# Nanobody replacements at the YcgN interface

The target was the UPF0260 protein YcgN from Gammaproteobacteria.

Target sequence: MADTLMSDTPFWQRKTLDEMTDAEWESLCDGCGQCCLHKLMDEDTDEIYFTNVACRQLNIKTCQCRHYERRFEFEPDCIKLTRENLPDFEWLPMTCAYRLLAEGKPLPTWHPLLTGSKAAMHGERISVRHIAVKESEVRDWQDHILNKPSWAE

Starting nanobody, numbered sequentially along the chain: QVQLAESGGGLVQAGGSLRLSCAASGRTNLLSAMGWFRQAPGKERDFVAGINFLSRSIYYADSVKGRFTITRDNYKNTLYLQMDSLKPEDTAVYYCKGTRFRTPYSDGYDVWGQGTLVTVSS

All structures and outcomes described here are model predictions, and none was measured in an experiment.

## CDR1 and CDR2 at the target's Pro76 loop

The first design, Asn52Thr/Ser57Asp in CDR2, underperformed the start in silico. Asn52 had hydrogen-bonded to the target's backbone at Pro76, Asp77 and Cys78, while Ser57 lay against its Lys80. The variant had no reliable pose, and neither replacement could be blamed individually.

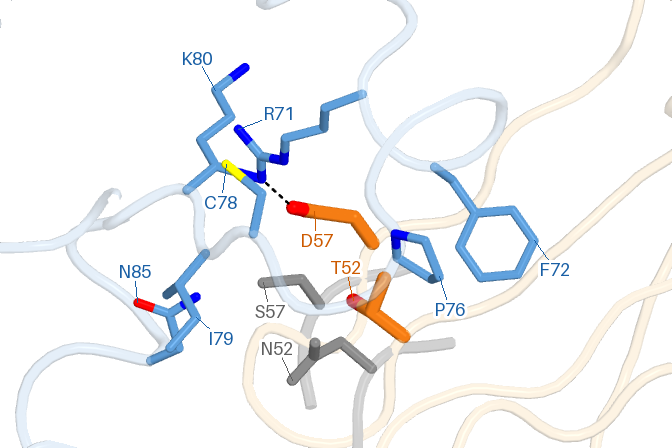
Asn52Thr/Ser57Asp near target Pro76, Cys78 and Lys80, with old side chains gray, new ones orange and target residues blue. Here and below, any dashes link polar atoms that lie close in one sampled model; the text counts only contacts that most of the models share.

Ser32Asp, in CDR1, weakened the modelled interaction. The serine had formed a hydrogen bond with the target's Asp77. The variant could not be placed with confidence, plausibly because the replacement set one negative charge against another.

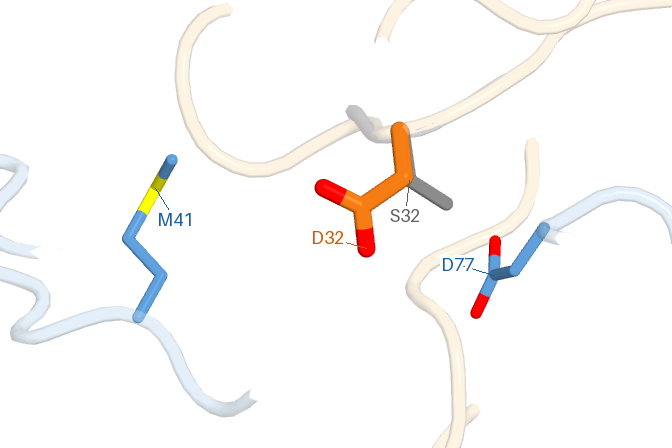
Ser32Asp, laid onto the earlier pose, with target Met41 and Asp77.

Next door, Ala33Pro also underperformed in silico. Ala33 had rested against the target's Pro76, and with proline the pose became uncertain. Proline restricts the backbone and removes an amide hydrogen, either of which might have disturbed CDR1.

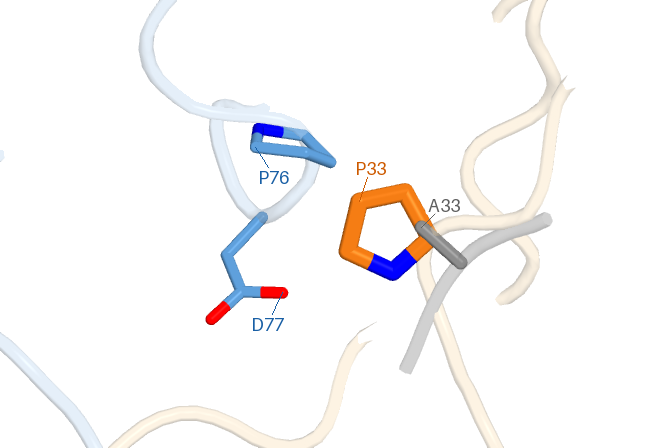
Ala33Pro, laid onto the earlier pose, with target Pro76 and Asp77.

## CDR3 and CDR1 around the target's Leu40 and Met41

With Arg102Leu in CDR3, the modelled interaction got weaker. The arginine had hydrogen-bonded to the target's His38, formed a salt bridge with Glu135 and leaned on Leu40 and Trp141, while its backbone paired with that of Met41. Leucine, which gave no dependable pose, probably lacked the necessary reach and polar tip.

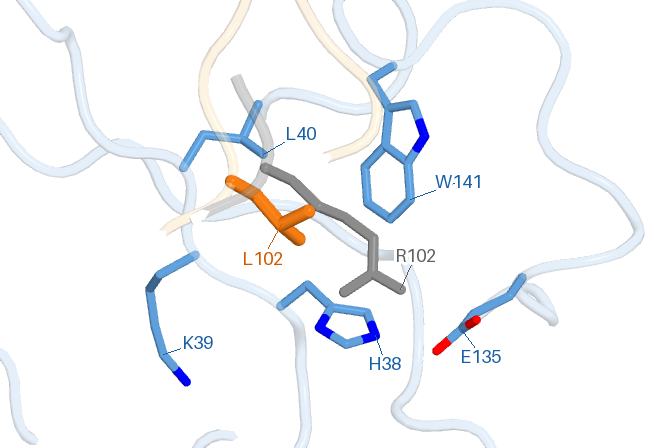
Arg102Leu with target His38, Leu40, Glu135 and Trp141.

Lys97Val/Ser106Arg, both in CDR3, underperformed the start in silico. Lys97 had only grazed the target's Pro76, and Ser106 had no lasting contact. These sparse contacts did not explain why the variant's placement became uncertain.

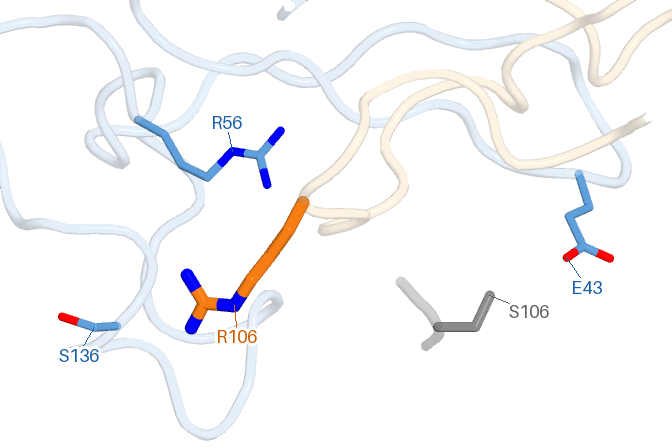
Ser106Arg, laid onto the earlier pose, with target Glu43, Arg56 and Ser136.

Leu30Ser, in CDR1, gave a weaker modelled interaction, so the start remained the running best. Leu30 had nestled against the target's Met41 and Glu43. A small polar side chain would cover less of that surface, and no convincing pose emerged.

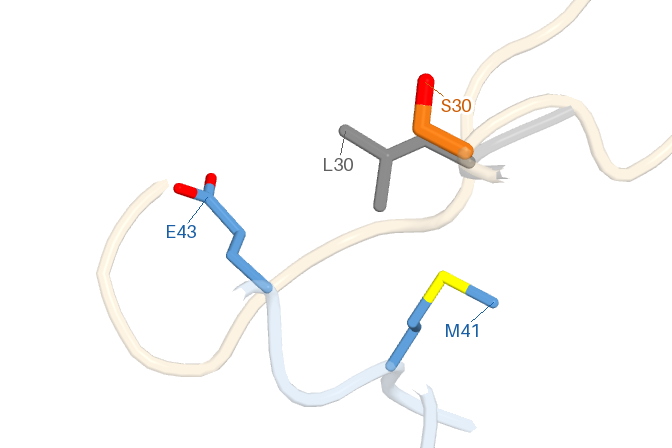
Leu30Ser with target Met41 and Glu43.

## The CDR2 face and neighbouring CDR1

Asn52Ser outperformed the start in silico and became the running best. The asparagine's hydrogen bonds to the target's Pro76–Cys78 backbone gave way to simple contact with Asp77, although Ser52 did bond to that backbone in some later designs. A smaller side chain may have fitted more easily, but the contacts alone did not explain the gain.

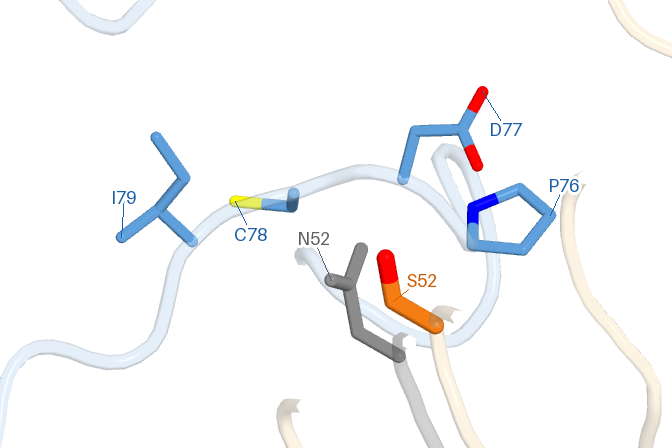
Asn52Ser with target Pro76, Asp77, Cys78 and Ile79.

Leu30Ala, made on the Ser52 design, weakened the modelled interaction. Leu30 had still touched the target's Glu43, whereas alanine left the pose unresolved. Since serine had fared similarly, this position appeared to need size, which a small nonpolar group could not supply.

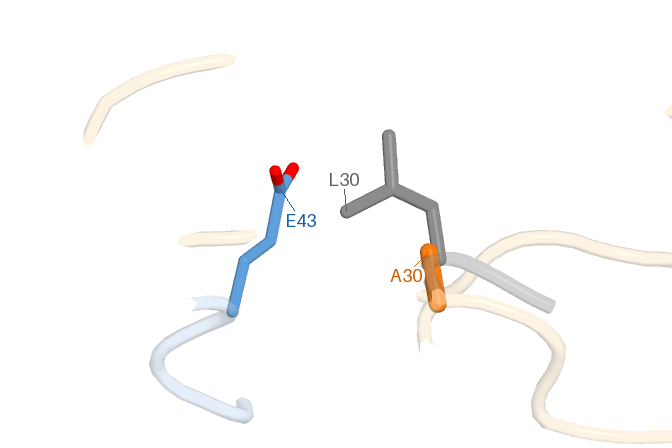
Leu30Ala with target Glu43.

Tyr59Phe, in CDR2, strengthened the modelled interaction and was carried forward. Tyr59 had lain against the target's Phe72, and phenylalanine kept that contact while also reaching Arg71, Cys78 and Lys80. The binder's Ala33 and framework Phe47 now met Phe72 too, and its Ser57 touched Ile79, though its Thr103 left Glu43. Removing the hydroxyl probably let the ring settle closer to this patch.

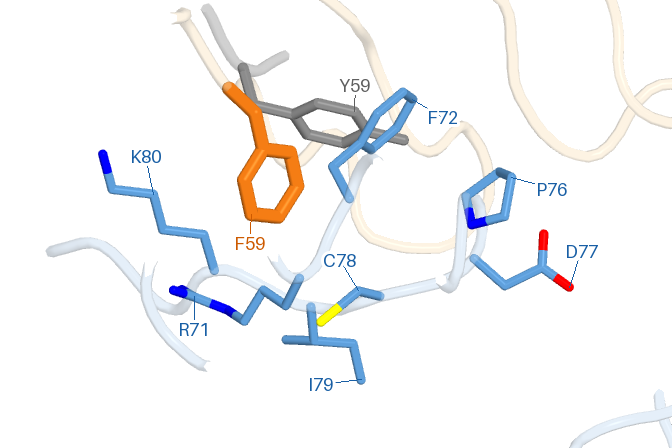
Tyr59Phe with target Arg71, Phe72, Cys78 and Lys80.

## The target's Lys39–Met41 strand and Phe72 patch

Phe101Met, in CDR3, outperformed the running best in silico and took its place. Phenylalanine had contacted the target's Met41 and Ile48, whereas methionine lay along Leu40 and Met41. Its flexible chain may have followed the strand better than a rigid ring. The gain came despite the binder's Arg102 losing its salt bridge to the target's Glu135.

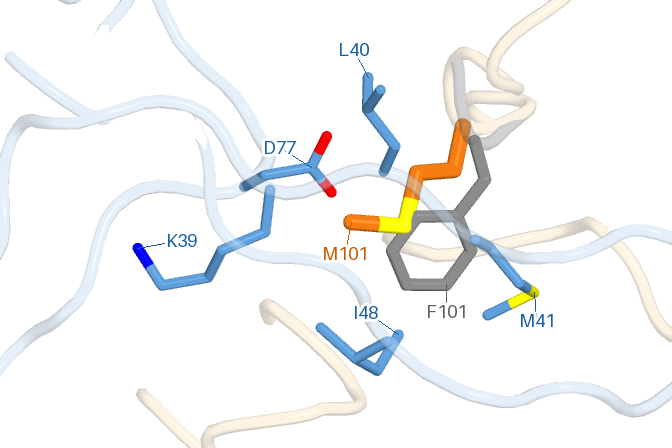
Phe101Met with target Leu40, Met41 and Ile48.

The modelled interaction got weaker with Gly50Leu in CDR2. Glycine had just brushed the target's Phe72, while leucine pressed on Pro76. The binder's Asn29 gained a hydrogen bond to the target's Glu43 backbone, but its Ala33 left Phe72 and its Ser52 lost contacts with Pro76 and Asp77. The added bulk seemed to displace its neighbours.

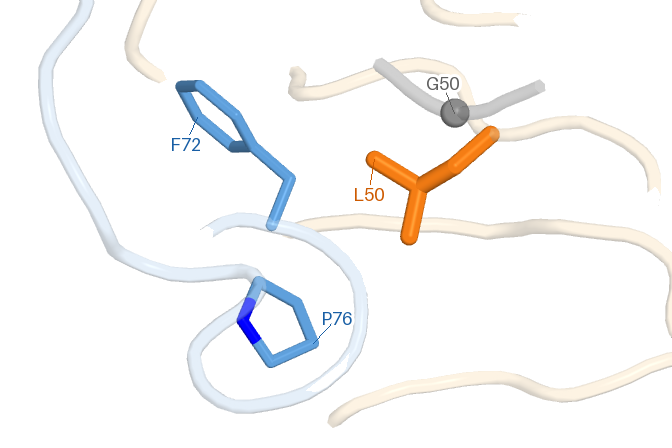
Gly50Leu with target Phe72 and Pro76.

Pro104Arg, in CDR3, underperformed in silico. Proline had sat against the target's Leu40, Tyr49 and Ile145. Arginine kept the latter two, touched Gln142 and formed a salt bridge with Asp42, but gave up Leu40. The binder's Thr103 gained contacts, while its Tyr105 lost a hydrogen bond to the target's Gln142. The new charge pair apparently did not make up for proline's compact fit or rigidity.

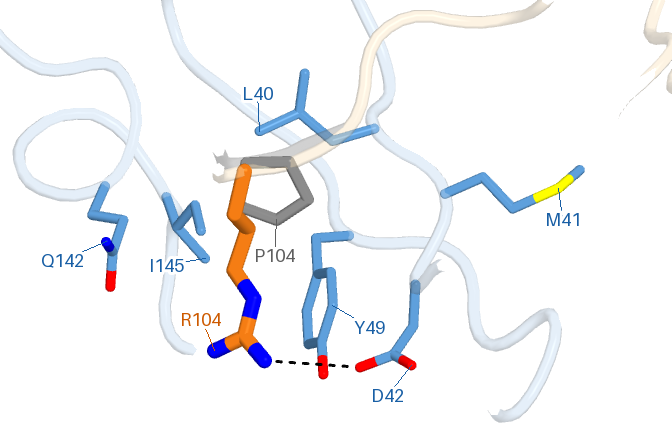
Pro104Arg with target Leu40, Asp42, Tyr49 and Ile145.

Ala33Leu, in CDR1, made the modelled interaction much weaker. Alanine had fitted against the target's Phe72 and Pro76, and leucine yielded no trustworthy pose. Together with the proline result, this suggested a tight space suited to a methyl group.

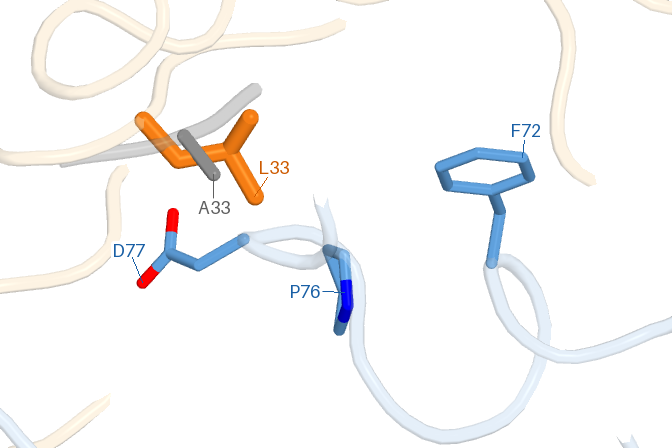
Ala33Leu with target Phe72, Pro76 and Asp77.

Met101Leu underperformed the running best in silico. Leucine retained methionine's contacts with the target's Leu40 and Met41 and added Lys39 and Asp77. However, the binder's Ser52 lost its hydrogen bond to the target's Pro76 backbone, and the backbone of its Ser55 lost one to Asn85. The branched side chain may have shifted CDR2 out of position.

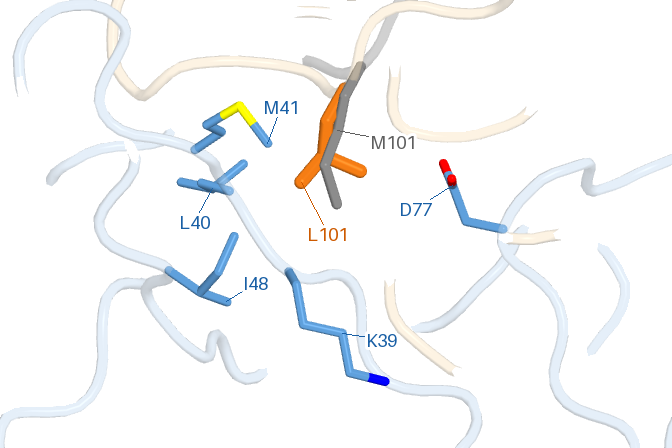
Met101Leu with target Lys39, Leu40, Met41 and Asp77.

Ser57Trp/Pro104Glu, spanning CDR2 and CDR3, underperformed by a wide margin in silico. Ser57 had touched the target's Ile79 and Lys80 and hydrogen-bonded to the Lys80 backbone, while Pro104 occupied the Leu40, Tyr49 and Ile145 patch. No credible pose remained. Crowding by tryptophan or a charge on that hydrophobic patch could have been responsible, but their effects were not separated.

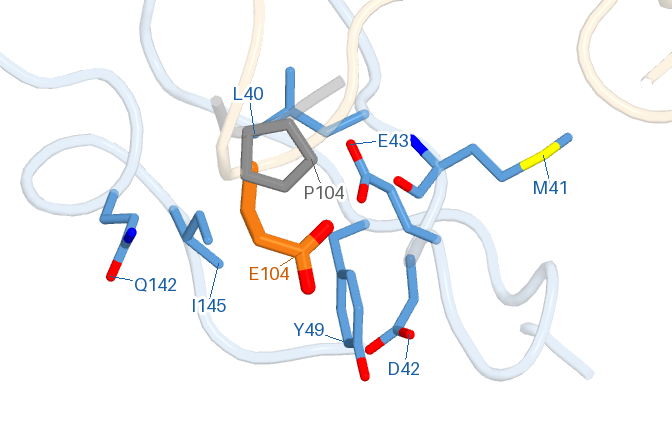
Pro104Glu with target Leu40, Asp42, Tyr49 and Ile145.

## The CDR2 tip near the target's Phe89

Ser55Tyr/Arg56Lys strengthened the modelled interaction and became the running best. Ser55 had touched the target's Ile79 and Phe89. Tyrosine also reached Asp77, Cys78, Trp91 and Lys39, hydrogen-bonding to the last. Lys56 preserved arginine's salt bridge to the target's Asp88, and its backbone took over the bond to Asn85 from position 55.

Elsewhere, the binder's Asn29 and Thr103 gained contacts, while its Ser52 lost its hold on the target's Pro76–Cys78 stretch. The ring plausibly filled space that serine had left empty, although neither replacement was tested alone.

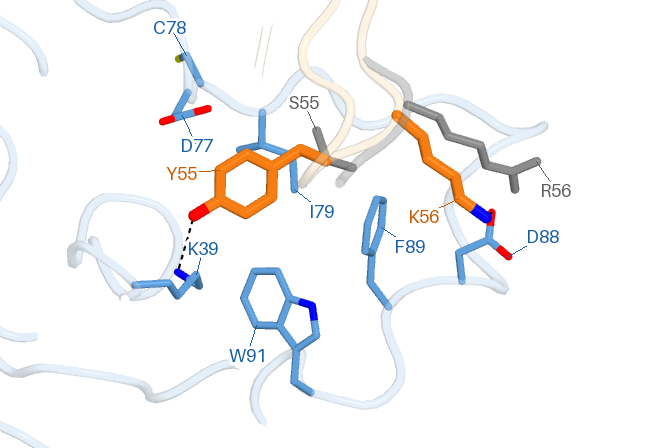
Ser55Tyr/Arg56Lys with target Lys39, Ile79, Asp88, Phe89 and Trp91.

Tyr55Ser/Met101Phe, which restored two starting residues, underperformed in silico. Serine kept only the target's Ile79 and Phe89, and phenylalanine kept Met41 and Ile48 but lost Lys39 and Leu40. The binder's Ser52 recovered its contacts, while CDR1 lost some with the target's Met41 and Glu43. The result supported Tyr55 and Met101 as a pair without apportioning the credit.

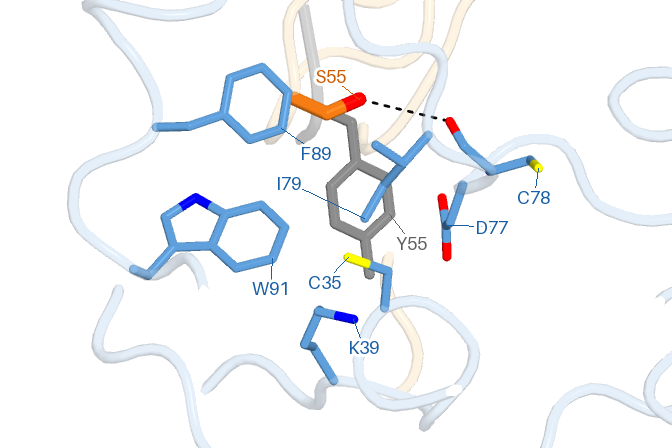
Tyr55Ser with target Lys39, Ile79, Phe89 and Trp91.

## The whole interface

The overall best design carried Asn52Ser/Ser55Tyr/Arg56Lys/Tyr59Phe/Phe101Met. It far outperformed the start in silico, and its interface was predicted with confidence.

Final sequence: QVQLAESGGGLVQAGGSLRLSCAASGRTNLLSAMGWFRQAPGKERDFVAGISFLYKSIFYADSVKGRFTITRDNYKNTLYLQMDSLKPEDTAVYYCKGTRMRTPYSDGYDVWGQGTLVTVSS

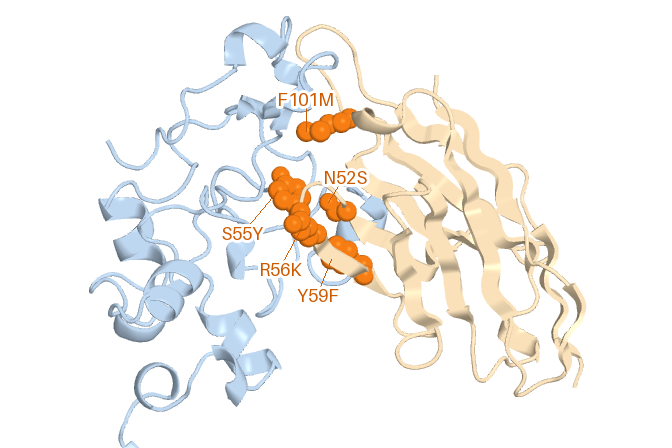
The final complex, with the target pale blue, the binder pale orange and side chains that differ from the start as orange spheres.

In CDR2, the predictions favored Phe59 against the target's Phe72 and a small serine at 52. They also favored the pairing of Tyr55, against the target's Lys39, Ile79, Phe89 and Trp91, with a positive Lys56 facing its Asp88.

In CDR3, they favored flexible Met101 along the target's Lys39–Met41 strand, long Arg102 against its Leu40 and Trp141, and compact Pro104 on its Tyr49 and Ile145 patch. In CDR1, they preferred a sizeable leucine at 30, a neutral hydrogen-bonding serine at 32 and alanine at 33. The binder's Arg27, Asn29 and Arg100, never varied, complemented the target's acidic Glu43, Asp44 and Asp46.

The predictions argued against bulk at binder positions 33 and 50, a negative charge at 32, shorter side chains at 30 and 102, and arginine in place of Pro104. Added contacts at one position were not enough when its neighbours lost theirs.